# Nanobody design review: a Streptomyces secreted protein/lipoprotein

The target is a secreted protein/lipoprotein from Streptomyces, possibly a single domain of it.

Target sequence: MAKSEAVATYEQYWEEMERLYADSHNNGTGLKQFAAGAALAGAKADSKAMHDKGNLITGTVAVGTPTVTKVDIDRRIPNVMISSCLDITNWKVVESGTKKALPLPKDRLTKYVVVSTVERWPEGWRVIKDEPQGTKC

Starting nanobody, numbered sequentially along the chain: EVQLVESGGGVVQPGRSLRLSCAASGFILSAYYMHWVRQAPGKGLEWIGNIGRFGITSYNPSLKSLVTISRDDSTNTLYLQMNSLRAEDTAIYYCARSLYANSPFDYWGKGTLVTVSS

All structures and binding effects described here are computed predictions, not measurements.

## Contacts across the three loops

The first variant combines I28L in CDR1 with R53F in CDR2, and its predicted affinity is lower than that of the starting design, which stays the reference. Originally, binder Ile28 rests against target Leu109, Tyr112 and Gly134, while binder Arg53 forms a salt bridge with target Asp46. Phenylalanine cannot make that bridge, but the variant has no reliable placement to show which swap matters.

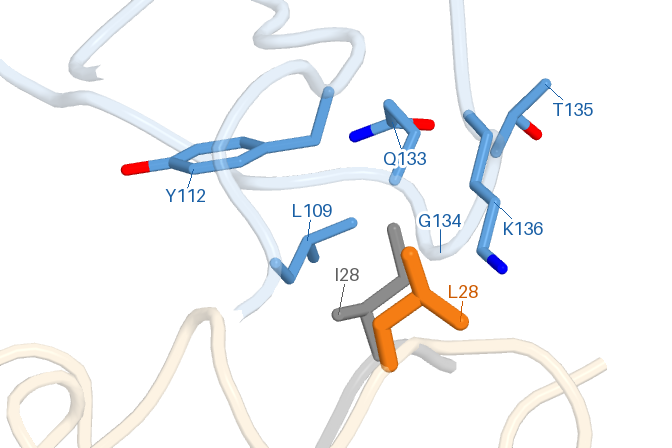
I28L, with the old side chain in gray, the new one in orange, and target residues including Leu109, Tyr112 and Gly134 in blue. Each close-up shows one of several predicted models, with close polar atoms joined by dashes; some don't hold up in repeat predictions, and the text doesn't count them.

Together, the CDR1 swaps G26R and S30R are predicted to impair binding. The original small residues only graze target Gly134 and Leu109, respectively. Long, positive side chains may fit poorly here, though the modelled complex is too uncertain to tell.

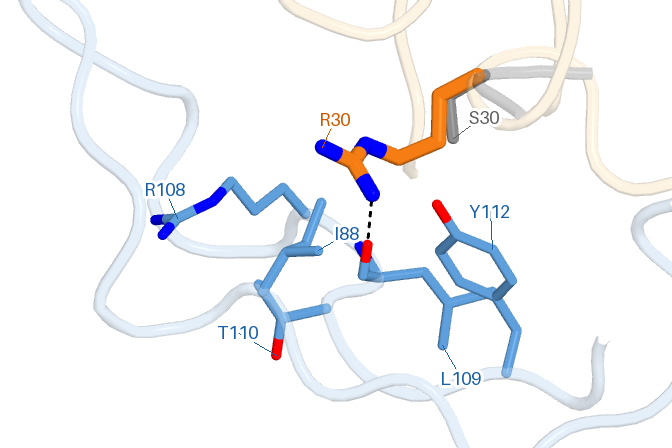
S30R near target Arg108, Leu109 and Tyr112.

Pairing I56A in CDR2 with Y100T in CDR3 is predicted to diminish binding. In the reference, binder Ile56 lies against target Met50 and Lys53, while binder Tyr100 covers target Ala38, Ala39 and Gly42 and hydrogen-bonds to the Asp130 backbone. Smaller side chains probably sacrifice packing, but their contacts cannot be assigned confidently.

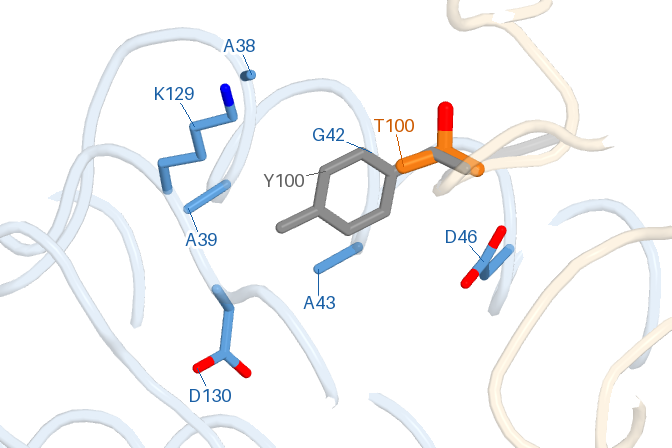
Y100T laid onto the reference pose, near target Ala38, Ala39, Gly42 and Asp130.

## CDR3 at target Asp130, and the CDR2 hydrophobic contacts

With I56Q and L99H, predicted affinity is lower. Binder Leu99 in CDR3 normally lies along target Lys129, Asp130 and Pro132, so both swaps make a packing residue more polar. The variant settles into no dependable pose, leaving the cause open.

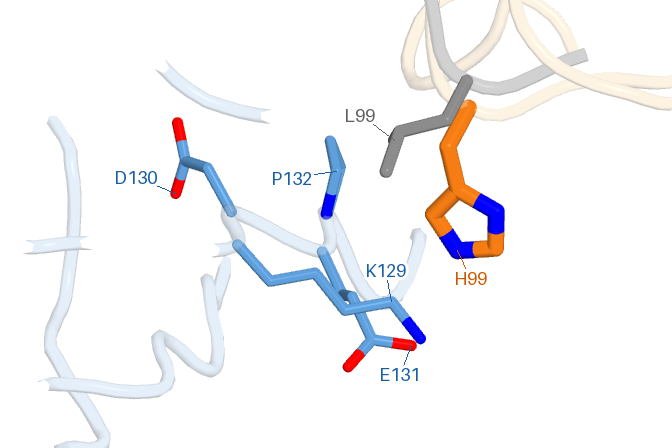
L99H beside target Lys129, Asp130 and Pro132.

L99R alone is predicted to boost binding greatly. Binder Arg99 keeps the contact with target Pro132 and adds both a salt bridge to Asp130 and a hydrogen bond to its backbone. A long, positive side chain appears well matched to this acidic strand residue. Elsewhere, binder Ile56 reaches target Asn55, while binder Arg53 loses its salt bridge and Tyr100 its contact with target Ala39. This variant becomes the reference.

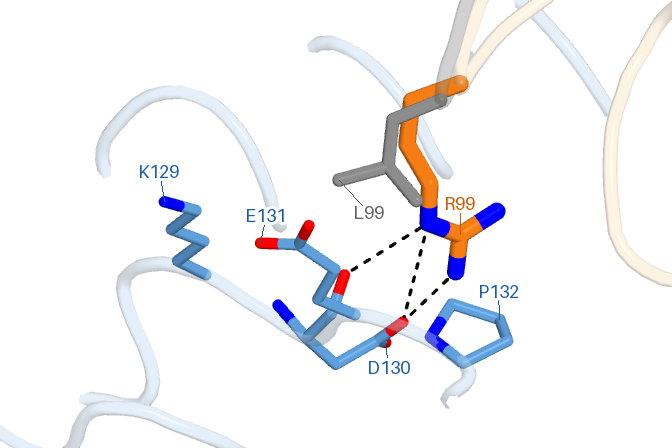
L99R beside target Asp130, Glu131 and Pro132.

The combination of I28L and F54L is predicted to impair binding. Binder Phe54 in CDR2 sits in a hydrophobic patch of target Met50, Ile57, Trp91 and Val93, and leucine no longer reaches Met50. Binder Leu28 trades target Tyr112 for Thr135 and Lys136. Poorer hydrophobic packing at either site could explain the result, although other contacts also shift.

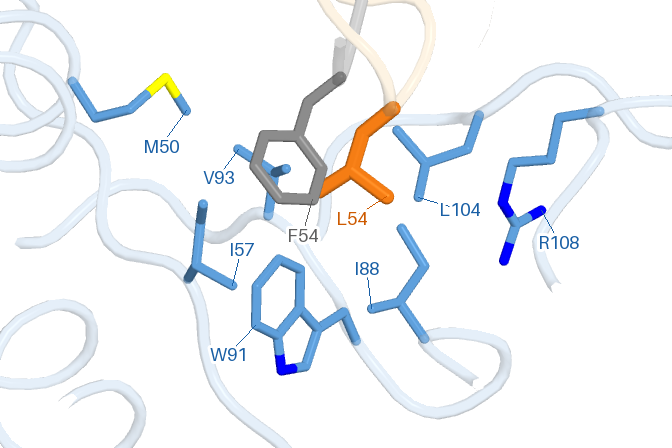
F54L among target Met50, Ile57, Trp91 and Val93.

For A31F with R99W, predicted affinity is far lower. Binder Ala31 in CDR1 fits against target Tyr112 and Pro132, where a ring may be too bulky, and tryptophan lacks the charge that pairs with target Asp130. Both explanations are tentative because the variant cannot be placed reliably.

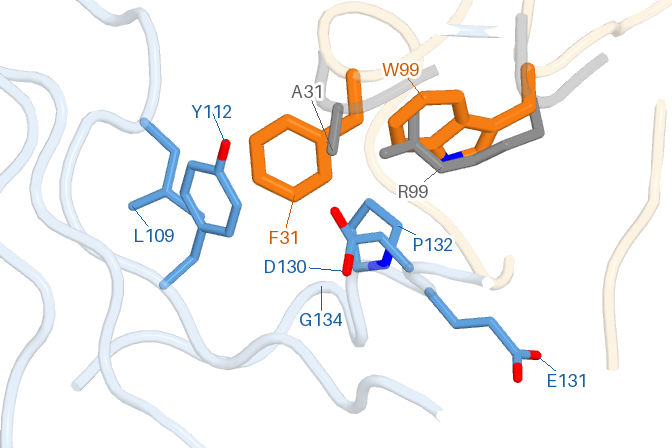
A31F and R99W near target Tyr112, Asp130 and Pro132.

A variant carrying F54W and R99S is predicted to diminish binding sharply. Binder Trp54 stays in the hydrophobic patch, gaining target Tyr21 and Ile88 while leaving Val93. Binder Ser99 makes no lasting contact. Losing the bonds to target Asp130 is a likely cause, though the tryptophan's own effect is not isolated.

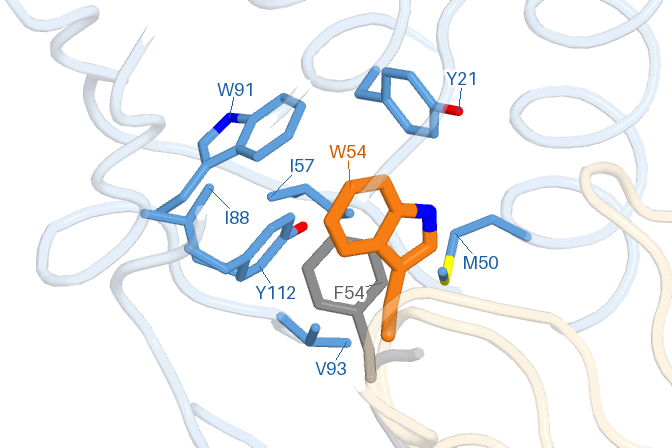
F54W among target Tyr21, Met50, Ile88 and Trp91.

## The target's helical face

Predicted affinity is higher with S58W in CDR2 and N102D in CDR3. Where binder Ser58 only brushes target Lys53, tryptophan spreads over Ala49, Met50 and Lys53. Binder residue 102 touches target Ala45 both before and after. Binder Arg53 also regains its salt bridge, and Phe54 exchanges target Met50 for Leu104. The broad indole ring plausibly helps, but the swaps are not tested separately. Both join Arg99 in the new reference.

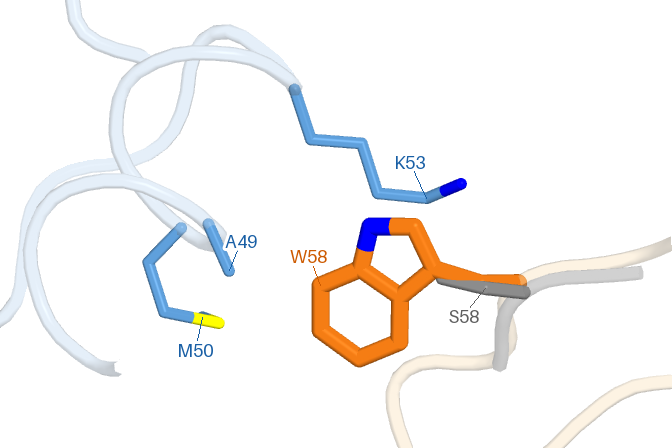
S58W beside target Ala49, Met50 and Lys53.

On its own, Y100T is predicted to impair binding severely. In this reference, binder Tyr100 spans target Ala38, Gly42 and Asp46, whereas threonine reaches only Gly42. The small alanine and glycine probably leave a shallow surface on the helix that an aromatic ring covers well.

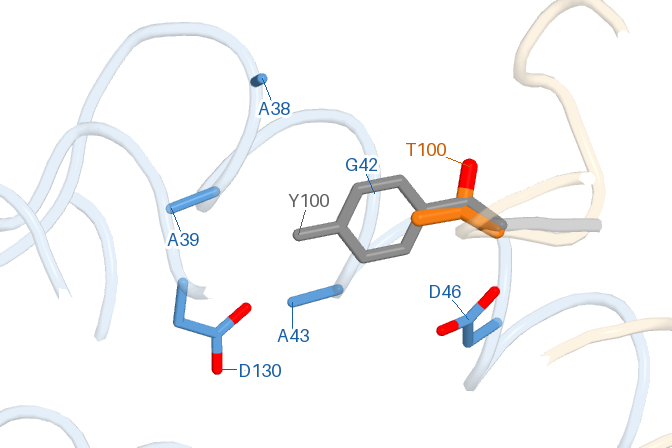
Y100T facing target Ala38, Gly42 and Asp46.

When G55A accompanies Y100M, predicted affinity is much lower. Binder Ala55 in CDR2 makes firmer contact with target Pro105 than glycine does. Binder Met100 retains target Gly42 and Asp46 but misses Ala38, and binder Ala101 loses its backbone hydrogen bond to target Asp46. Despite some contacts gained elsewhere, a flexible chain seems a poor substitute for the ring.

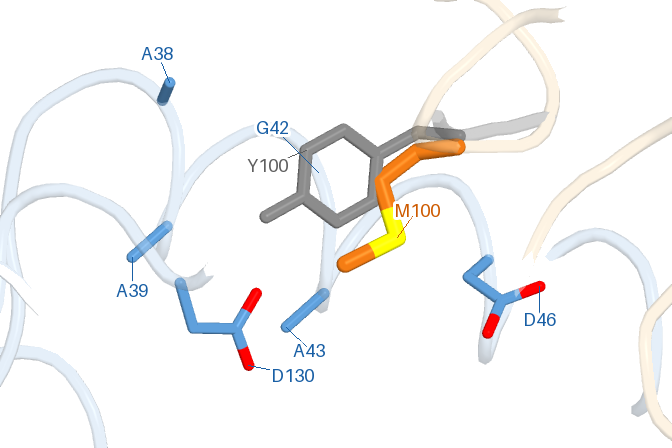
Y100M facing target Ala38, Gly42 and Asp46.

## Around target Asp46 and Pro132

Y32F with R53M leaves predicted affinity about the same, and the reference is kept. In CDR1, binder Phe32 still rests on target Pro132 but lacks tyrosine's hydrogen bond to its backbone. Binder Met53 gives up the salt bridge to target Asp46 and only skims Ile88 and Tyr112. Those polar bonds may contribute little, or new packing by binder Phe54 and Ile56 may offset their loss.

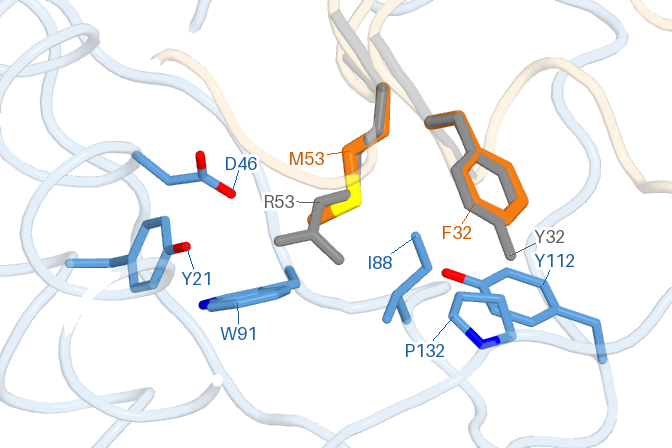
R53M and Y32F near target Asp46, Ile88, Tyr112 and Pro132.

G26S plus Y100A is predicted to diminish binding greatly. Binder residue 26 remains at the fringe of target Gly134, while binder Ala100 keeps target Gly42 and loses Ala38 and Asp46. The resemblance to Y100T points to the missing ring.

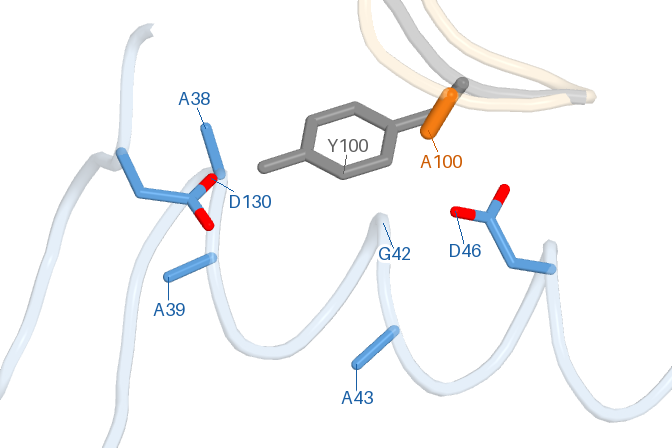
Y100A facing target Ala38, Gly42 and Asp46.

With Y32G and R99L, predicted affinity is far lower. Binder Gly32 loses both the packing and the hydrogen bond at target Pro132. Binder Leu99 still touches that proline but no longer bonds to target Asp130. Undoing L99R probably explains much of the drop, and removing the tyrosine may add to it.

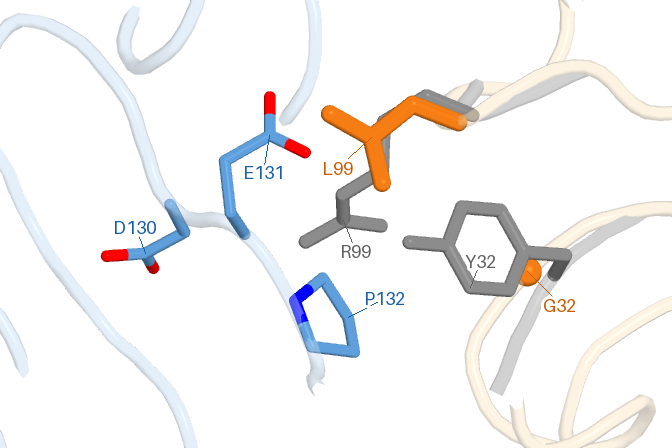
R99L and Y32G beside target Asp130, Glu131 and Pro132.

## The target loop from Leu104 to Leu109

The CDR2 swaps R53K and G55E are predicted to improve binding. Binder Lys53 preserves the salt bridge to target Asp46, and binder Glu55 lies against target Leu104 and Pro105, where glycine hardly reaches the proline. Binder Tyr33 gains a hydrogen bond to target Asp46, while binder Phe54 leaves target Leu104 and picks up Tyr21 and Met50. Fuller coverage of the loop and patch may explain the gain, though neither swap can be credited alone. Both enter the reference.

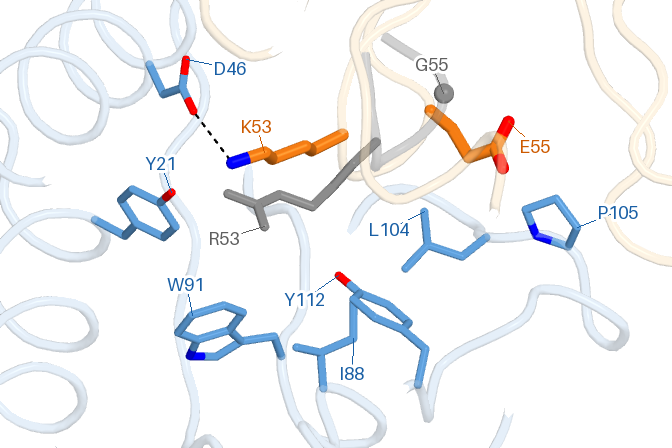
R53K and G55E with target Asp46, Leu104 and Pro105.

S30Y in CDR1 is predicted to impair binding. Serine makes only glancing contact with target Leu109, and tyrosine merely adds a light touch on Tyr112. Binder framework residue Asp73 loses its packing against target Leu109, while binder Tyr100 gains a hydrogen bond to target Asp130. These mixed changes do not clearly explain the outcome, and the swap is not kept.

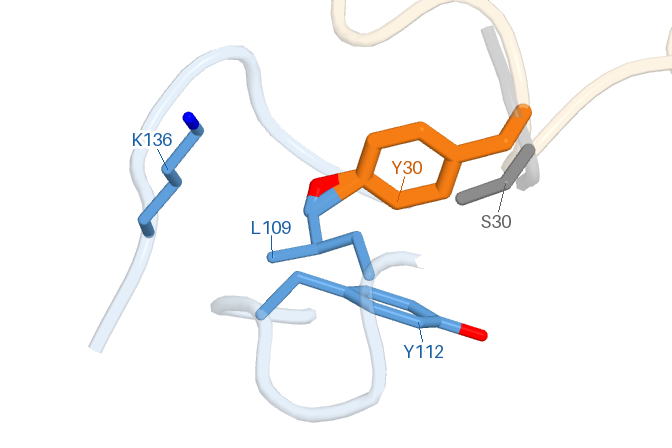
S30Y near target Leu109, Tyr112 and Lys136.

## The whole interface

The best design carries R53K, G55E, S58W, L99R and N102D. Its predicted affinity is far higher than the starting nanobody's, and its interface is modelled with confidence.

Final sequence: EVQLVESGGGVVQPGRSLRLSCAASGFILSAYYMHWVRQAPGKGLEWIGNIGKFEITWYNPSLKSLVTISRDDSTNTLYLQMNSLRAEDTAIYYCARSRYADSPFDYWGKGTLVTVSS

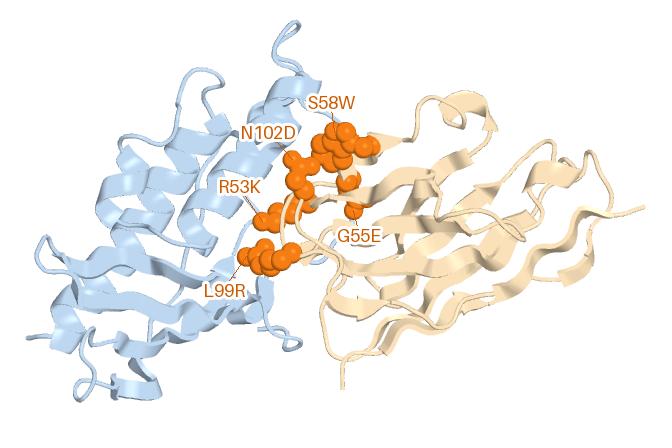
The final complex, with the target in pale blue, the binder in pale orange, and side chains that differ from the start as orange spheres.

The predictions most clearly favor two binder residues, each supported by a single swap: arginine at 99 to pair with target Asp130, and tyrosine at 100 to cover the helix around target Gly42. On the weaker evidence of paired swaps, they favor binder Phe54 in the hydrophobic patch, Trp58 against the helical face and Glu55 beside target Leu104 and Pro105. Binder Lys53 and Asp102 accompany those gains, but their own contributions are unknown. The salt bridge at binder position 53 and the hydroxyl at 32 appear dispensable, though the ring at 32 may be worth keeping.

The predictions argue against uncharged replacements at binder position 99 and small or flexible ones at 100. They also discourage added bulk in CDR1, since every variant with a large residue at 26, 30 or 31 has lower predicted affinity than its reference.